The target was a VOC domain-containing protein. Its binding site combined a face of beta strands with the neighboring loops, and the binder was a 72-residue minibinder that laid two helices against it.

Target sequence: MSPRGAQSDASGPSSVETLDVKLEVIVVPVSDVDRAKEFYGRLGWRLDQTPPGVVQYTPHGSGCSVQFGPELTSAAPGSATAYLIVSDVEAARNALVSAGVEVGDVFHASPNGPVDGLDPERRSYFSRATFRDPDGNTWWMQEITTRLPGRIEGGVTSFGSASDLASAMRRAAAAHGEHEERTGERDENWPDWYATYMASEQTGAKPPE

Starting binder: GRPTAADMTPSELAVFKRAYELYERLEASNAFDRDGEPRPGATEEEQAEFARDHAEFFALMRKFDAIMLAKQ

Here is the predicted structure of the unmutated complex.
Amino acid sequence: MSPRGAQSDASGPSSVETLDVKLEVIVVPVSDVDRAKEFYGRLGWRLDQTPPGVVQYTPHGSGCSVQFGPELTSAAPGSATAYLIVSDVEAARNALVSAGVEVGDVFHASPNGPVDGLDPERRSYFSRATFRDPDGNTWWMQEITTRLPGRIEGGVTSFGSASDLASAMRRAAAAHGEHEERTGERDENWPDWYATYMASEQTGAKPPE
Amino acid sequence: GRPTAADMTPSELAVFKRAYELYERLEASNAFDRDGEPRPGATEEEQAEFARDHAEFFALMRKFDAIMLAKQ
């Protein structure tokens, strides 16, 4: 009778809890690709190289891209809603308006309903503005300046490119070399040490010694 | 135009009031640190209460946005 190891039933490489999965592309349904390309081009996002029939824009610093094209979806044009997280919704609105985008006025959620303008205490999550693309797809801009625990920062480290990752790994390797010189021993736990170092650079946490 | 407070029903206003109340409780809680780890001394019940309030708060914030869209 074989022992029943918990790791063989639920936590193996094919487990949903441990799969390496990235949400990388969202398709936005549009009726006129050229018109959409002109609109999204005003947002200041990176225009990616793509095969014919696909247009892809990536907001700077995002790991997720927006795609549209004539054969990418059967969803009705204008049917999408998405959120852009910003650190200053008033500044973001002003920048988009200056770029020729029609953006709704800033408003915030309050106990008594929606109220014009920024949250008076600039509480995170409450202040918003919206804009729409030419087909009516709705983009929310939500101001988030601090995050409540249990949502993000505690485990998310990301890199915008392989080059950025490689540079971070080289810095970690150099710092780890100094660590081994201080201890006088080879550190067999170097993967955990590297990972902690690379994560601390992004959060501002104290790096490992 | 964007919907105003006068356009809200009593049940919609209850959504807004509840979301605000939950935000205040979450801000005042010491159950978790900034990195999402339980603080020393935080009980299992305090952690569970925070998790329930957290989930409800974000659900209500999305519901607020849905109400705003539906009334345009």

At the outset, the binder's first helix lay against the target loops around P111 and R123. Its second ran from target P149, past Y125 and F126, to the strands bearing Y83, F107, R128 and W140. Every residue numbered above 72 here belongs to the target. The structures and the changes in binding all came from a computational model, and none was measured. Each variant was built on the best design so far, the incumbent, and compared with it.

The first mutation, L69->E, replaced a leucine late in the binder's second helix that rested on target W140. When it was modeled, the stability of the complex was essentially unaffected, and leucine stayed. The glutamate only grazed T81, T138 and W140, so the leucine's packing apparently contributed little.

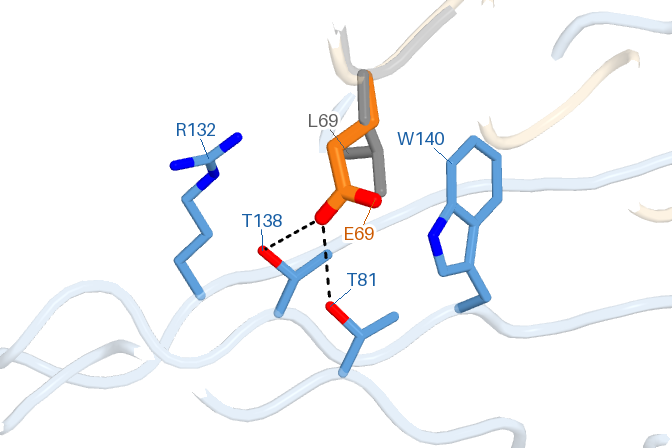
Binder L69->E near target T81, R132, T138 and W140, with the old side chain gray, the new one orange and target residues blue. These views use one predicted model apiece and draw its polar contacts as dashes; the discussion ignores those that don't recur across predictions.

Next came Y20->D together with D33->L. Binder Y20, in the first helix, lay against target P111 and R123 and hydrogen-bonded to the arginine, while loop residue D33 brushed P149. Per the model, binding moved upward, and this variant became the incumbent. D20 kept the P111 contact and formed a salt bridge with R123, whereas L33 still only brushed P149. The new charge pair seemed the likelier cause, but neither mutation was tried alone.

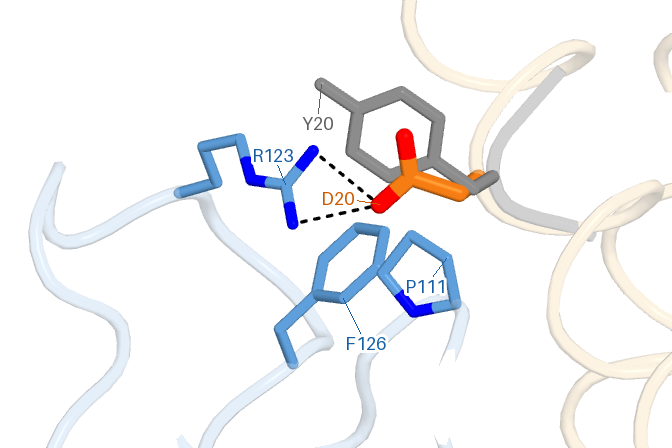
Binder Y20->D with target P111, R123 and F126.

R34->E reversed the charge of a binder loop residue that skimmed target R147 and E153. This variant was predicted to bind about as tightly as the incumbent and was set aside. The glutamate made equally faint contact with A205 and K206, suggesting a position too peripheral for its charge to matter.

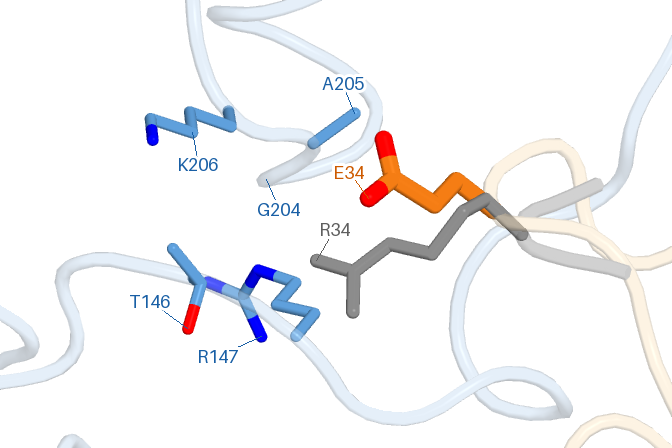
Binder R34->E with target T146, R147, G204, A205 and K206.

Y23->E and H54->W changed both helices at once. Binder Y23 had nestled against target R123, Y125 and F126, and H54 had hydrogen-bonded to the backbone of P149. When the pair was modeled, the complex was greatly destabilized, and both were dropped. E23 formed a salt bridge with R123 and touched F126 but no longer Y125, while W54 leaned on L148 without the backbone bond. Binder L26 also came off L148, and F58 off Y125 and L148. A new charge pair probably could not repay so much lost packing, although the blame could not be divided between the mutations.

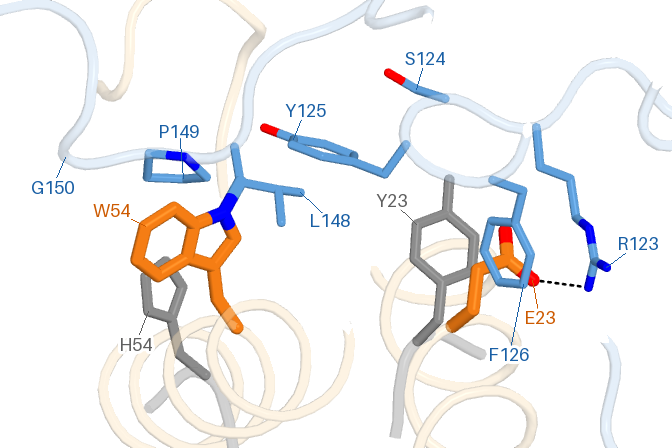
Binder Y23->E and H54->W with target R123, Y125, F126, L148 and P149.

E24->A removed a first-helix glutamate that paired with target R123 but also sat near the like charge of E121. Computed binding moved neither up nor down, so E24 remained. Alanine made no lasting contact with the target. Losing an attraction and a repulsion together may have evened out, particularly with binder D20 already engaging R123.

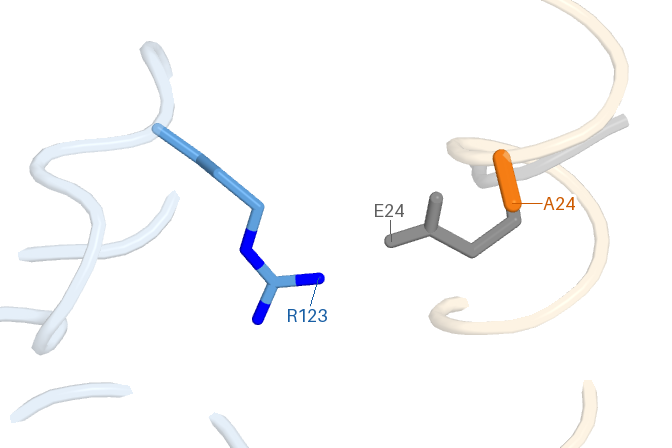
Binder E24->A beside target R123.

P3->N altered the binder's N-terminal loop, where the proline lightly touched target P114. The variant was predicted to bind less tightly than the incumbent and was discarded. Asparagine touched P114 just as lightly, but binder R2 lost its packing on F107, and R62 its hydrogen bond to Q142. Proline restricts the backbone, so it may have helped by holding the neighboring loop in position.

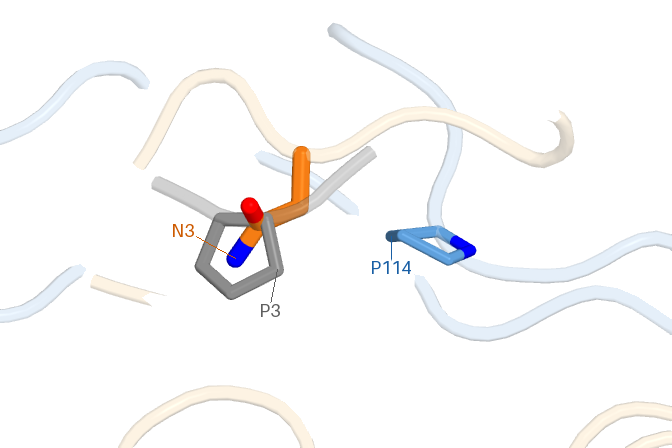
Binder P3->N beside target P114.

D65->N neutralized a second-helix aspartate that hydrogen-bonded to target Y83, sat against Y83 and W140, and formed a salt bridge with R128. In the model, the complex was severely destabilized, and aspartate was retained. The binder could no longer be placed reliably, leaving no new contacts to interpret. One plausible reading was that this incumbent depended on D65 to balance the charge of R128.

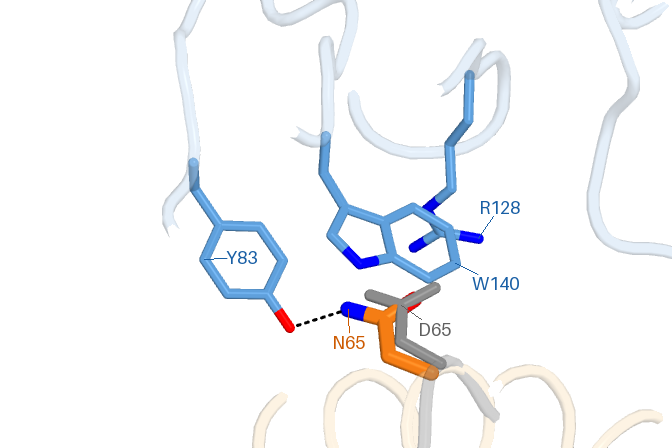
Binder D65->N with target Y83, R128 and W140.

F50->Y added a hydroxyl to a second-helix ring that rested on target P149. Predicted binding rose relative to the incumbent, and the mutation was carried forward. Tyrosine preserved the packing and hydrogen-bonded to the P149 backbone, while binder H54 gained contact with G150. The benefit probably came from satisfying a backbone polar group without giving up the ring's fit against proline.

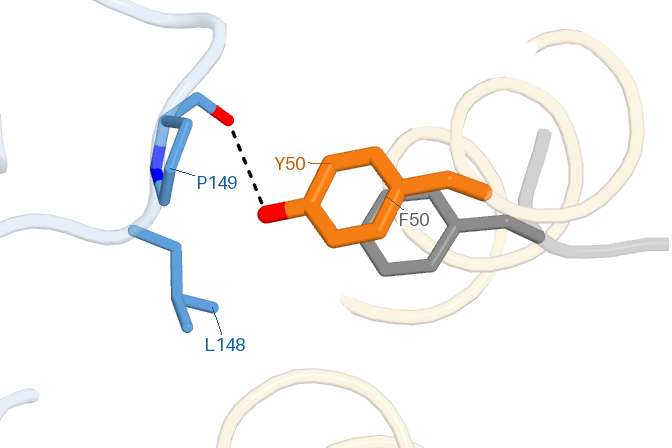
Binder F50->Y with target L148 and P149.

F64->E put a charge in place of a second-helix phenylalanine that contacted target F107, A109, P114 and R128. The variant was predicted to bind more tightly and became the incumbent. E64 gave up the ring's packing for a salt bridge with R128. Other binder contacts shifted too: F16 left P111 and gained A109 and P114, R2 settled against D116, L13 left N112, and E24 was no longer close to E121. Pairing with R128 appeared to be worth more than aromatic bulk here, though the rearrangement may have contributed.

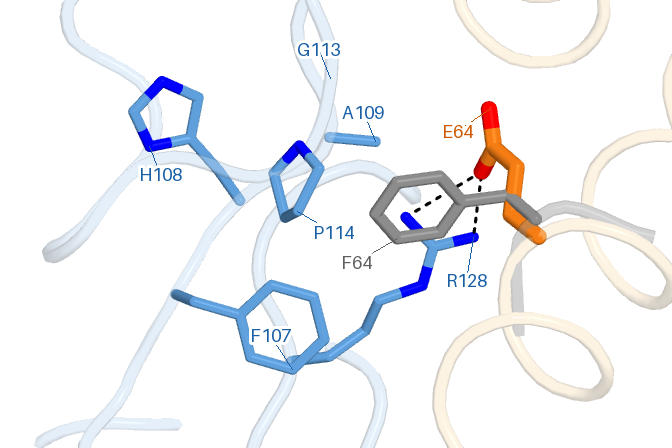
Binder F64->E with target F107, A109, P114 and R128.

R2->N shortened a binder loop residue that lay across target F107 and D116 and formed a salt bridge with the latter. Per the model, binding moved upward, and N2 was kept. The asparagine still touched F107 and hydrogen-bonded to the backbone of D105. Elsewhere, binder R62 gained a hydrogen bond to Y83, and the M61 backbone lost one to R128. A short side chain bonded to backbone may have cost less to immobilize than a long, flexible arginine.

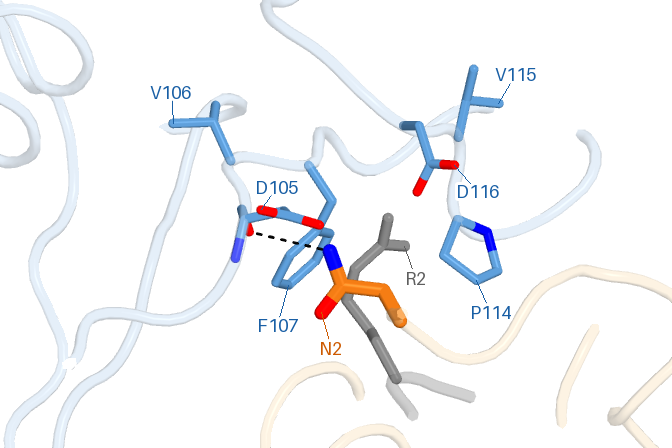
Binder R2->N with target D105, F107, P114 and D116.

A5->D was then combined with D65->S. Binder A5, in the N-terminal loop, grazed target N112 and P114, while D65 held its hydrogen bond to Y83, salt bridge to R128 and contact with W140. When these were modeled, the complex was strongly destabilized, and neither was kept. D5 found no stable partner, and S65 retained Y83 and W140 but lost R128. Binder N2 also let go of D105 and F107, and R62 lost its bond to Y83. Serine may have been too short to reach R128, or D5 may have displaced the loop; this variant could not separate the two.

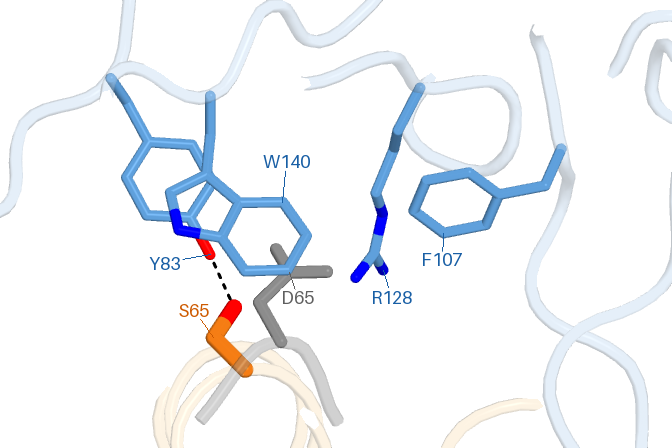
Binder D65->S with target Y83, F107, R128 and W140.

E24->Y returned to the first-helix glutamate that paired with target R123. Modeled binding stayed level with the incumbent, which kept its place. Tyrosine offered R123 a hydrogen bond in place of the salt bridge. Together with the alanine result, this suggested that binder position 24 added little.

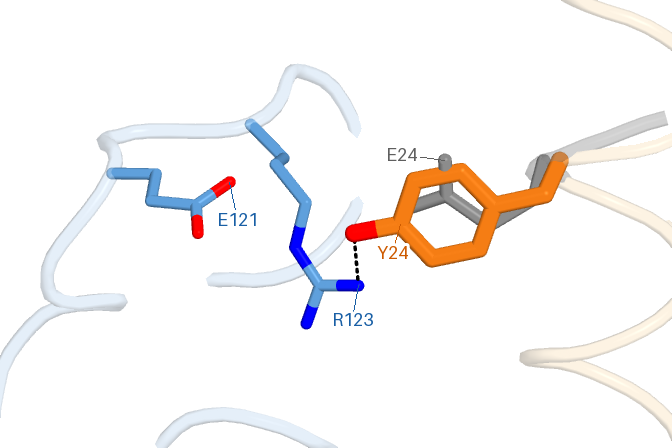
Binder E24->Y with target E121 and R123.

D65->N came up again, on an incumbent that had since acquired Y50, E64 and N2, with the aspartate still engaging target Y83, R128 and W140. The variant was predicted to bind about as tightly as the incumbent, and D65 stayed. N65 hydrogen-bonded to both Y83 and R128 and lay against Y83 and W140. Binder R62 lost its bond to Y83 but also its unfavorable closeness to R128. Most likely E64 now supplied the countercharge for R128, making a formerly very damaging mutation tolerable, although E64 was not the only difference in background.

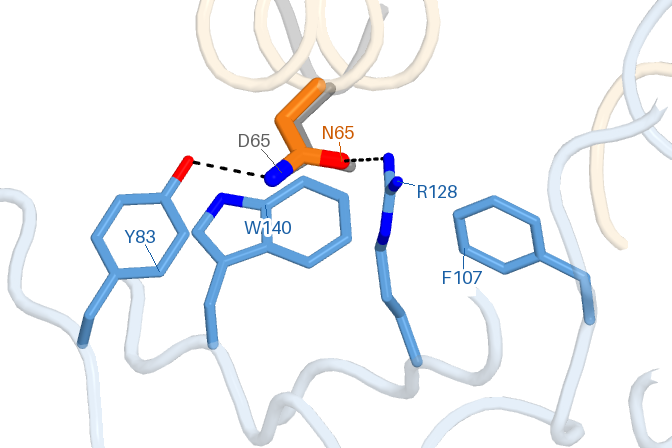
Binder D65->N with target Y83, F107, R128 and W140.

D35->T changed a binder loop residue in glancing contact with target I152 and G154. The modeled complex was no more or less stable, and the mutation was left behind. Threonine skimmed E153, and binder R34 came to rest on A205, but contacts along this rim seemed to count for little.

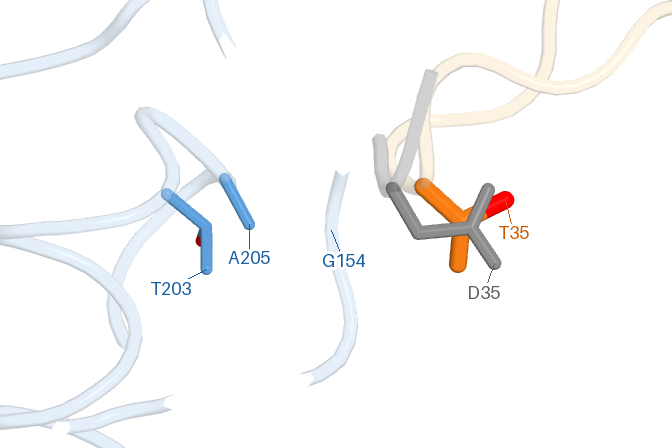
Binder D35->T with target G154, T203 and A205.

L26->V trimmed a first-helix leucine that leaned on target L148. Predicted binding moved neither up nor down, so leucine remained. Valine still reached L148, as binder H54 now did, while R62 lost both its Y83 hydrogen bond and its proximity to R128. A smaller aliphatic side chain was apparently enough.

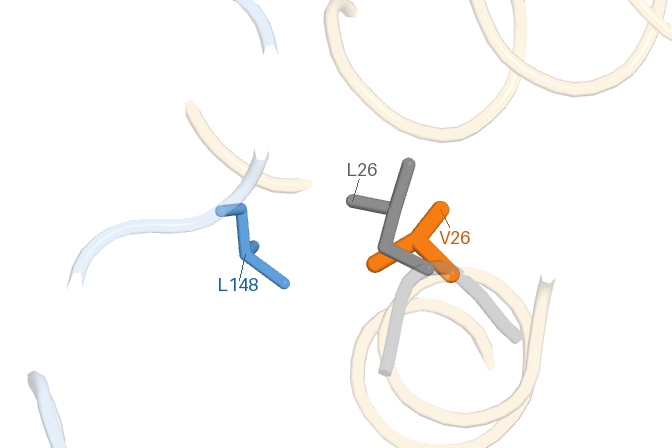
Binder L26->V beside target L148.

The best design overall was the incumbent established by R2->N, which also carried Y20->D, D33->L, F50->Y and F64->E. It was predicted to bind far better than the start, with a confidently modeled interface.

Final binder: GNPTAADMTPSELAVFKRADELYERLEASNAFLRDGEPRPGATEEEQAEYARDHAEFFALMRKEDAIMLAKQ

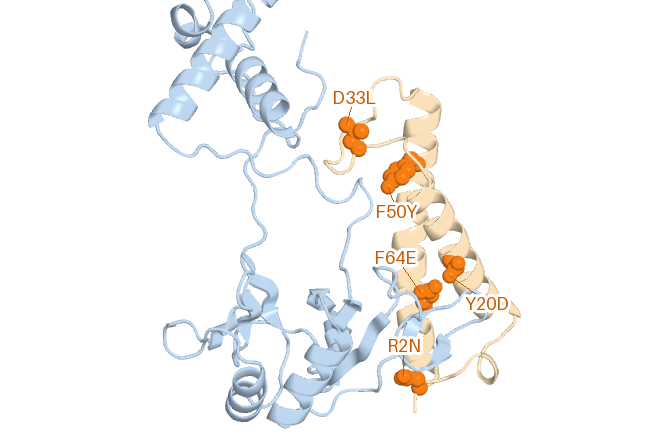
The whole final complex, with the target pale blue, the binder pale orange and side chains that differ from the start as orange spheres.

Taken together, the predictions favored acidic side chains facing the target's arginines: binder E64 and D65 at R128, and probably D20 at R123. Position 65 also bonded to target Y83, and it tolerated asparagine only in the later background containing E64. The model preferred side chains that combined packing with a hydrogen bond to target backbone, namely tyrosine at binder position 50 for P149 and asparagine at position 2 for F107 and D105. Between these anchors, binder Y23, L26, F57, F58 and M61 covered the hydrophobic patch of Y125, F126 and L148, though the last three of those binder residues were never varied. Binder positions 24, 26, 34, 35 and 69 accepted the substitutions tried without predicted gain. The changes to avoid were replacing binder P3, leaving target R128 without an acidic partner, combining Y23->E with H54->W, and combining A5->D with D65->S.